# Stepwise mutation of a nanobody against a bacterial SnoaL-like domain-containing protein

Target, a bacterial SnoaL-like domain-containing protein: MNTSDNKALVQHIHAELDKGNGQAFIDSLADDASWTLEGTTPWSRTYAGKEAIRDELIKPLFAQFAAPYASKTERIIAEDDRVVVLFSGDVPTKAGKRYNNRYCYVYRLEGGKVKELTEYFDTALVQQALEAPPAAAHAG

Starting binder, a nanobody (VHH) numbered sequentially along its chain: QLQLVESGGGLVQAGGSMRLSCAASGTISDLIVGWHRQAPGKQRELVAKIIFDVTDYDDSVKGRFTISRDNTKNTVYLQMNSLKVEDTAVYYCAAKSLKDDEFSYWGQGTQVTVSS

Modelled complex:
Amino acid sequence: MNTSDNKALVQHIHAELDKGNGQAFIDSLADDASWTLEGTTPWSRTYAGKEAIRDELIKPLFAQFAAPYASKTERIIAEDDRVVVLFSGDVPTKAGKRYNNRYCYVYRLEGGKVKELTEYFDTALVQQALEAPPAAAHAG
Amino acid sequence: QLQLVESGGGLVQAGGSMRLSCAASGTISDLIVGWHRQAPGKQRELVAKIIFDVTDYDDSVKGRFTISRDNTKNTVYLQMNSLKVEDTAVYYCAAKSLKDDEFSYWGQGTQVTVSS
Repeated sequence: MNTSDNKALVQHIHAELDKGNGQAFIDSLADDASWTLEGTTPWSRTYAGKEAIRDELIKPLFAQFAAPYASKTERIIAEDDRVVVLFSGDVPTKAGKRYNNRYCYVYRLEGGKVKELTEYFDTALVQQALEAPPAAAHAG
Repeated sequence: QLQLVESGGGLVQAGGSMRLSCAASGTISDLIVGWHRQAPGKQRELVAKIIFDVTDYDDSVKGRFTISRDNTKNTVYLQMNSLKVEDTAVYYCAAKSLKDDEFSYWGQGTQVTVSS
């Protein structure tokens, strides 16, 4: 898949996320995809494989939210097999906090699927607004 | 075995408009579909493509051509406005899966002739 096809795929994924629909993102993940949250927060590590991403990152994170997650895509840039998305999120947490982070997602595409995702974000906001992930959810 | 059939071509005066249709024999909602053209003595070139709801255009047609898709009819359209003599070509509808680098399903083509 060439650079413009990769960009269009990621543009579609994020247009669906902006409508509140995460299924396009989930369907785009390769079975062996990795998602790395950068930094040194309790959430910061590499989640390897589609099942780990779903069970160890997405589910426990979204369990902390009190409302549907709102996102807004701001810019998409692509080069070679990489697509970079700048976007913002906003959601109240069940603990009464506001989690309104700003993101830089770096996707690597292979064969029409997301193989790698590296996420940069405001780590101070994570510490202020989110509880740590459940220790028992991580098997290793 | 996906079959693509173009229609809507013909003769049009410069400055005019024309709409091409590409009817597919099966589901195209998850395919990349593109309109290509080939002028006499030139190589075939992609002029517009659509992936889901995202469109992309060659600079030579940007602002004048619009690609669109009706998934319930398995049909892709090319609306061509402000036509120029240099738009004269055989126009082909083509499709590929998201994993492929090259278009592998091709229609027979429809002639568009723009007269001054």

All structures and effects on binding described here were computed rather than measured, and reflect how a structure prediction model judged each interface.

## Round 1: p.Val54Leu

Binder Val54, in CDR2, rested against target Ala8, Gln11 and His12. When p.Val54Leu was introduced, the complex was predicted to be much weaker than that of the starting design, and valine was retained. The variant could not be placed reliably on the target. Leucine is longer and branches farther from the backbone, so it may have fitted poorly against this stretch of helix.

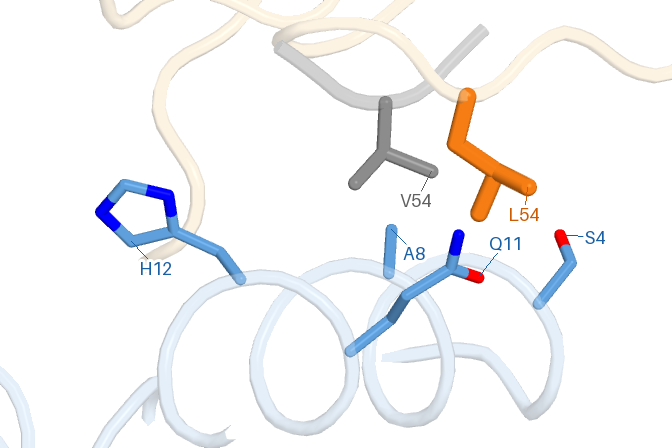
Close-up of p.Val54Leu, with the old side chain in gray, the new one in orange, and target Ser4, Ala8, Gln11 and His12 in blue. Only one of the repeated predictions is pictured each time, with dashes for its possible hydrogen bonds; the text goes by what most predictions agree on, which may be fewer bonds.

## Round 2: p.Val54His

A polar ring replaced the same binder valine, next to target Ala8, Gln11 and His12. Under p.Val54His, predicted binding was far worse, and the starting design stood. Again, no dependable binding mode emerged. Leucine and histidine differ in polarity but are both larger than valine, which suggested that space here was limited.

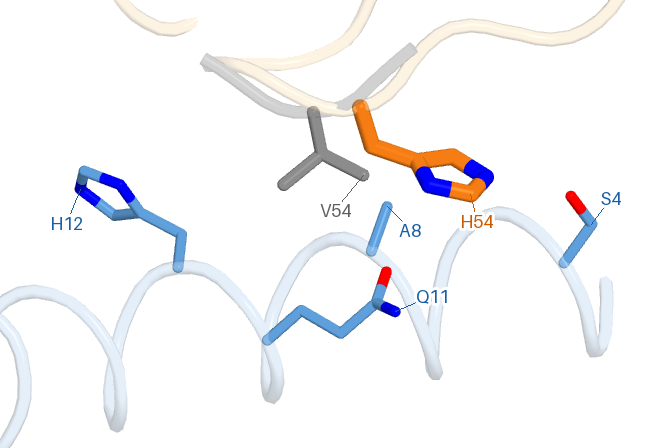
The p.Val54His site with target Ser4, Ala8, Gln11 and His12.

## Round 3: p.Asp56Trp

Binder Asp56, in CDR2, only grazed target Ser4. Relative to the best design so far, p.Asp56Trp was predicted to be roughly neutral for binding, and it was not adopted. The tryptophan found no lasting contact with the target. The position probably lay at the rim of the interface, where size and charge mattered little.

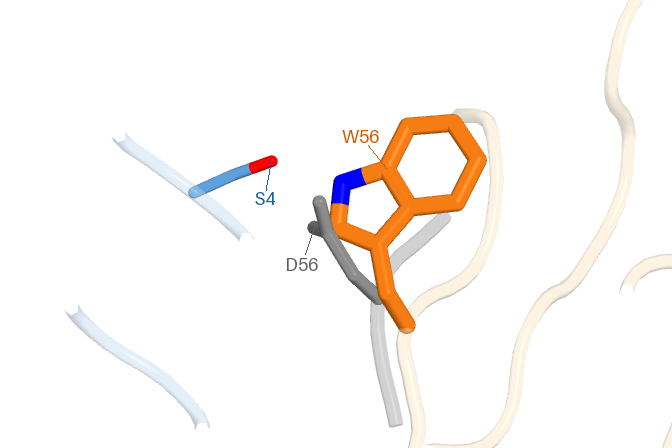
The p.Asp56Trp site with target Ser4.

## Round 4: p.Phe52Tyr

The ring of binder Phe52, in CDR2, lay against target His12. It seemed that p.Phe52Tyr left predicted affinity about where it was, so phenylalanine stayed. Tyrosine met the same histidine, and its added hydroxyl apparently contributed little.

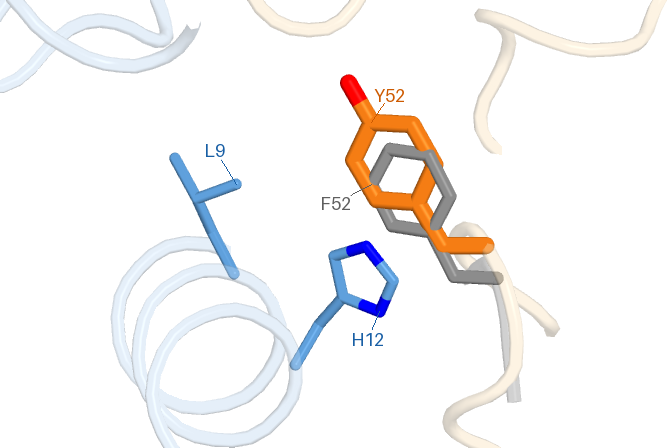
The p.Phe52Tyr site with target Leu9 and His12.

## Round 5: p.Lys49Val

Binder Lys49, in CDR2, formed a hydrogen bond to target Ser4 and a salt bridge with target Asp5. When p.Lys49Val was introduced, the modelled complex was far weaker, and the mutation was discarded. The variant's position on the target was uncertain. A short, nonpolar valine can supply neither interaction, which probably accounted for the loss.

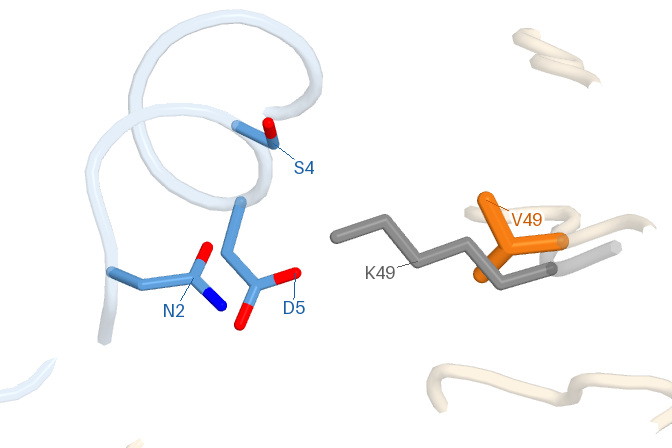
The p.Lys49Val site with target Asn2, Ser4 and Asp5.

## Round 6: p.Ile32His

Binder Ile32, in CDR1, leaned on target Asp5. Under p.Ile32His, computed binding was much worse, so isoleucine was kept. The prediction gave no trustworthy arrangement of the two chains. A rigid, polar ring may have disturbed the surroundings of target Asp5, the salt-bridge partner of binder Lys49 and Lys96.

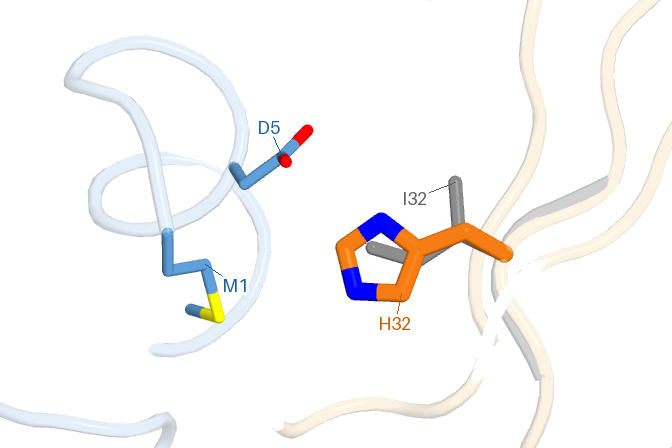
The p.Ile32His variant laid onto the earlier design's pose, with target Met1 and Asp5.

## Round 7: p.Lys49His

Histidine took the place of binder Lys49, which had bonded to target Ser4 and Asp5. Compared with the best design so far, p.Lys49His was predicted to be strongly detrimental to binding, and lysine remained. No well-defined complex was obtained. Histidine can form hydrogen bonds but is shorter than lysine and mostly uncharged at neutral pH. Together with the valine result, this suggested a need for reach, positive charge or both.

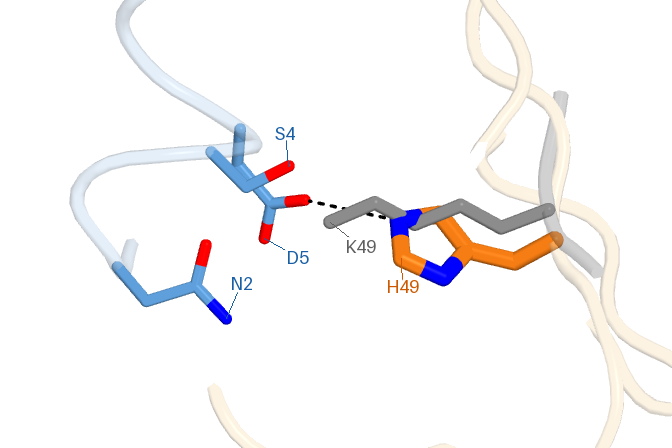
The p.Lys49His site with target Asn2, Ser4 and Asp5.

## Round 8: p.Lys99Gly

Binder Lys99, in CDR3, lay against Gly111 in a target loop. It appeared that p.Lys99Gly left predicted affinity higher, and the variant became the best design so far. The backbone of Gly99 formed a hydrogen bond with the backbone of target Met1. Lacking a side chain, glycine can adopt conformations that other residues disfavor, and it may have let CDR3 settle closer to the target's N-terminus.

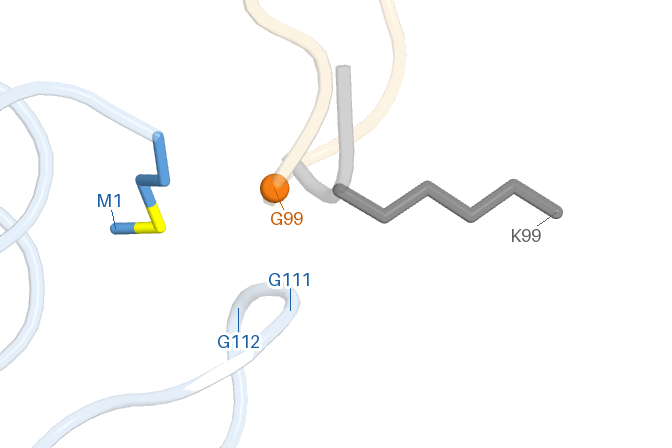
The p.Lys99Gly site with target Met1, Gly111 and Gly112.

## Round 9: p.Asp101Gly

In the design now carrying Gly99, binder Asp101 of CDR3 was hydrogen-bonded to the backbone of target Met1. When p.Asp101Gly was introduced, the predicted strength of the complex was little different, and aspartate was retained. The glycine made no persistent contact with the target. The hydrogen bond thus seemed dispensable, perhaps because an exposed polar group can be satisfied almost as well by water.

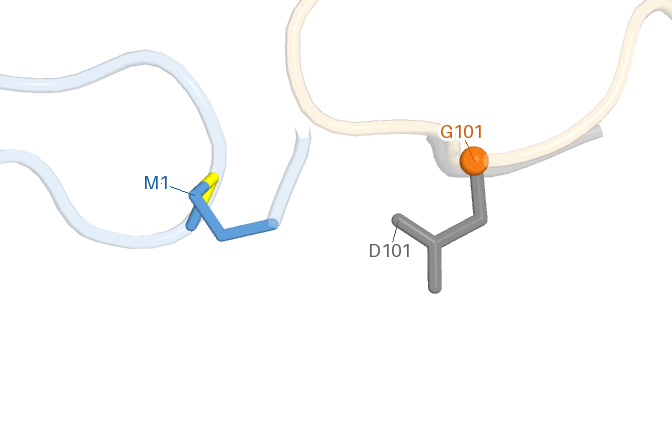
The p.Asp101Gly site with target Met1.

## Round 10: p.Ile51Tyr

Binder Ile51, in CDR2, contacted target Asp5 and Ala8 at this stage. Under p.Ile51Tyr, binding was predicted to be better, and the mutation was carried forward with Gly99. Tyrosine lay along target Ala8, Leu9 and His12. Elsewhere, binder Leu98 gained contact with target Gly112, while binder Asp53 lost its hydrogen bond to target His12. Broader coverage of the helix by the ring, with the added CDR3 contact, plausibly outweighed that loss.

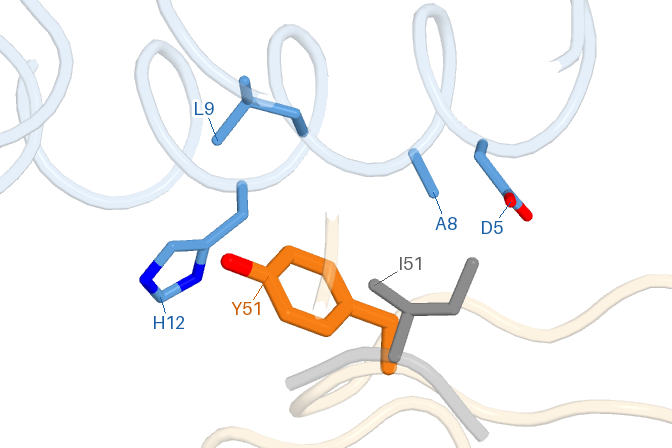
The p.Ile51Tyr site with target Asp5, Ala8, Leu9 and His12.

## Round 11: p.Asp56Ile

Binder Asp56 still made only glancing contact with target Ser4. Against the best design so far, p.Asp56Ile was computed to be about neutral for binding, and it was not kept. Isoleucine did settle against the serine, but a nonpolar contact with a small polar residue probably offered little. As with tryptophan, the result pointed to a peripheral position.

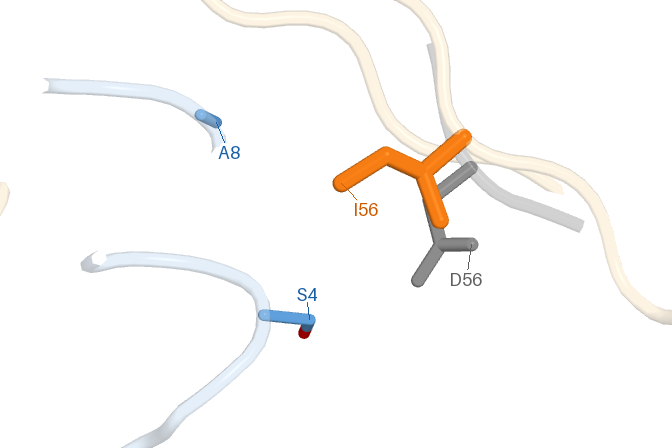
The p.Asp56Ile site with target Ser4 and Ala8.

## Round 12: p.Ile32Pro

Proline replaced binder Ile32, which had remained against target Asp5. It seemed that p.Ile32Pro left expected affinity far lower, and the mutation was dropped. Proline touched target Met1 and Asp5, and binder Tyr51 and Phe52 gained contacts with target Asp5 and Leu9, respectively. However, binder Leu98 lost its hold on target Leu9 and Gly112. Proline's constrained backbone may have reshaped CDR1 and shifted the interface at the expense of CDR3.

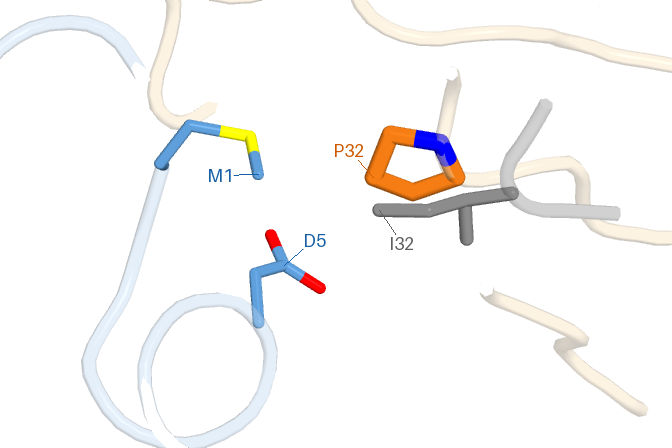
The p.Ile32Pro site with target Met1 and Asp5.

## Round 13: p.Gly99Phe

In the best design so far, binder Gly99 only brushed target Met1, Gly111 and Gly112. When p.Gly99Phe was introduced, the complex was predicted to be much weaker, so glycine stayed. The variant adopted no convincing orientation on the target. A bulky ring may have crowded the space between the target's N-terminus and loop, or forced CDR3 into another shape.

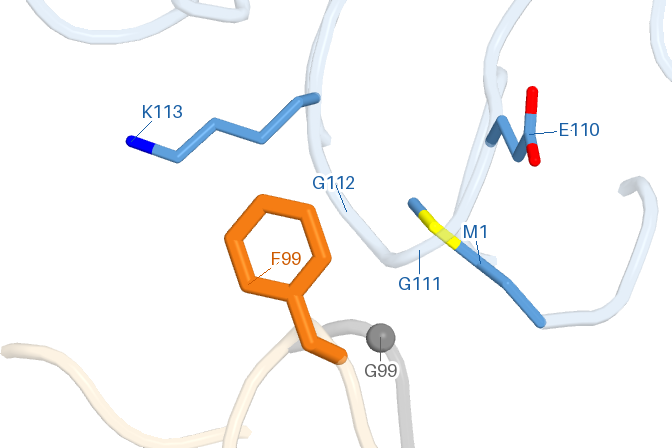
The p.Gly99Phe variant laid onto the earlier design's pose, with target Met1, Glu110, Gly111, Gly112 and Lys113.

## Round 14: p.Gly99Asn

A small polar side chain was added at binder Gly99, which lightly touched target Met1, Gly111 and Gly112. Under p.Gly99Asn, modelled binding was worse, and glycine was again retained. Asparagine rested on target Gly111, as the original lysine had. Glycine had outperformed charged, aromatic and polar alternatives, suggesting that its small size or backbone freedom mattered more than side-chain contact with this loop.

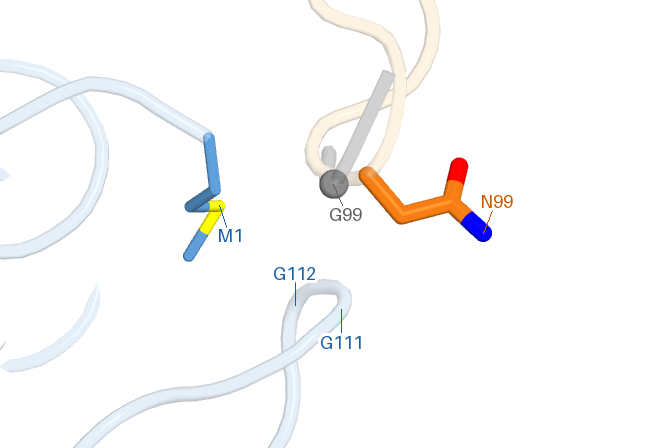
The p.Gly99Asn site with target Met1, Gly111 and Gly112.

## Round 15: p.Phe52Lys

Binder Phe52 still sat against target His12. Relative to the best design so far, p.Phe52Lys was predicted to be beneficial for binding, and it was adopted. Lysine kept the contact, while binder Asp53 regained its hydrogen bond to target His12 and binder Val54 its packing against that residue. A flexible chain may have accommodated these neighbors better than the ring of phenylalanine or tyrosine. Its positive charge might also have eased repulsion between binder Asp53 and target Glu16, although no salt bridge from Lys52 to the target appeared.

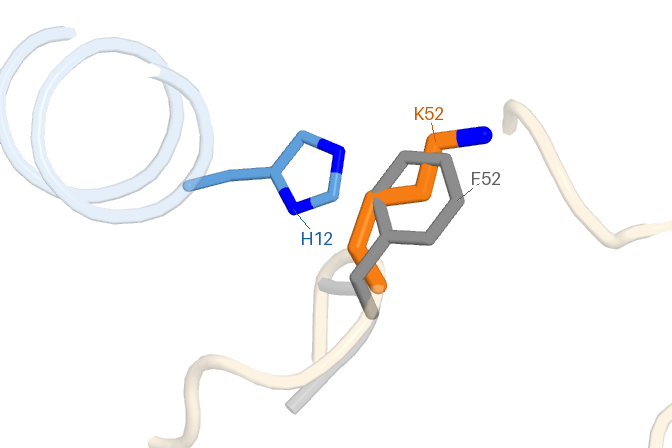
The p.Phe52Lys site with target His12.

## The resulting design and the target's preferences

The best design overall carried p.Ile51Tyr/p.Phe52Lys/p.Lys99Gly. Its interface was modelled with confidence, and it was predicted to bind far better than the starting nanobody.

Final sequence: QLQLVESGGGLVQAGGSMRLSCAASGTISDLIVGWHRQAPGKQRELVAKIYKDVTDYDDSVKGRFTISRDNTKNTVYLQMNSLKVEDTAVYYCAAKSLGDDEFSYWGQGTQVTVSS

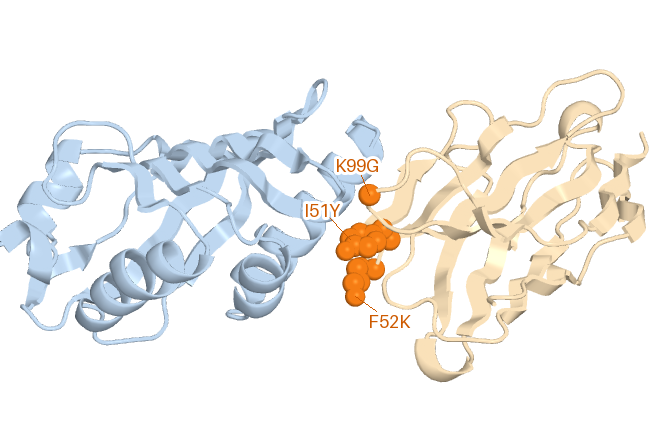
The whole final complex, with the target in pale blue, the binder in pale orange and the side chains that differ from the start as orange spheres.

The predictions favored a binder that followed the target's N-terminal helix from Ser4 to His12 and met target Asp5 with long, positively charged side chains. Binder Lys49 and Lys96 both formed salt bridges there, although only Lys49 was tested, and the aliphatic binder Ile32 packed alongside them.

Farther along the helix, they favored a tyrosine at binder position 51 over target Ala8 and Leu9, and a compact valine at 54 against target Ala8, Gln11 and His12. Lysine was preferred at binder position 52, beside the hydrogen bond from binder Asp53 to target His12. In CDR3, Leu98 provided nonpolar contact with target Leu9 and Gly112, and glycine was the best residue tried at 99.

The changes to avoid, on these predictions, were shortening and neutralizing binder Lys49, enlarging Val54, placing histidine or proline at 32, and restoring a side chain at 99. The mutations tried at binder positions 56 and 101 made little difference, even when a contact was gained or lost.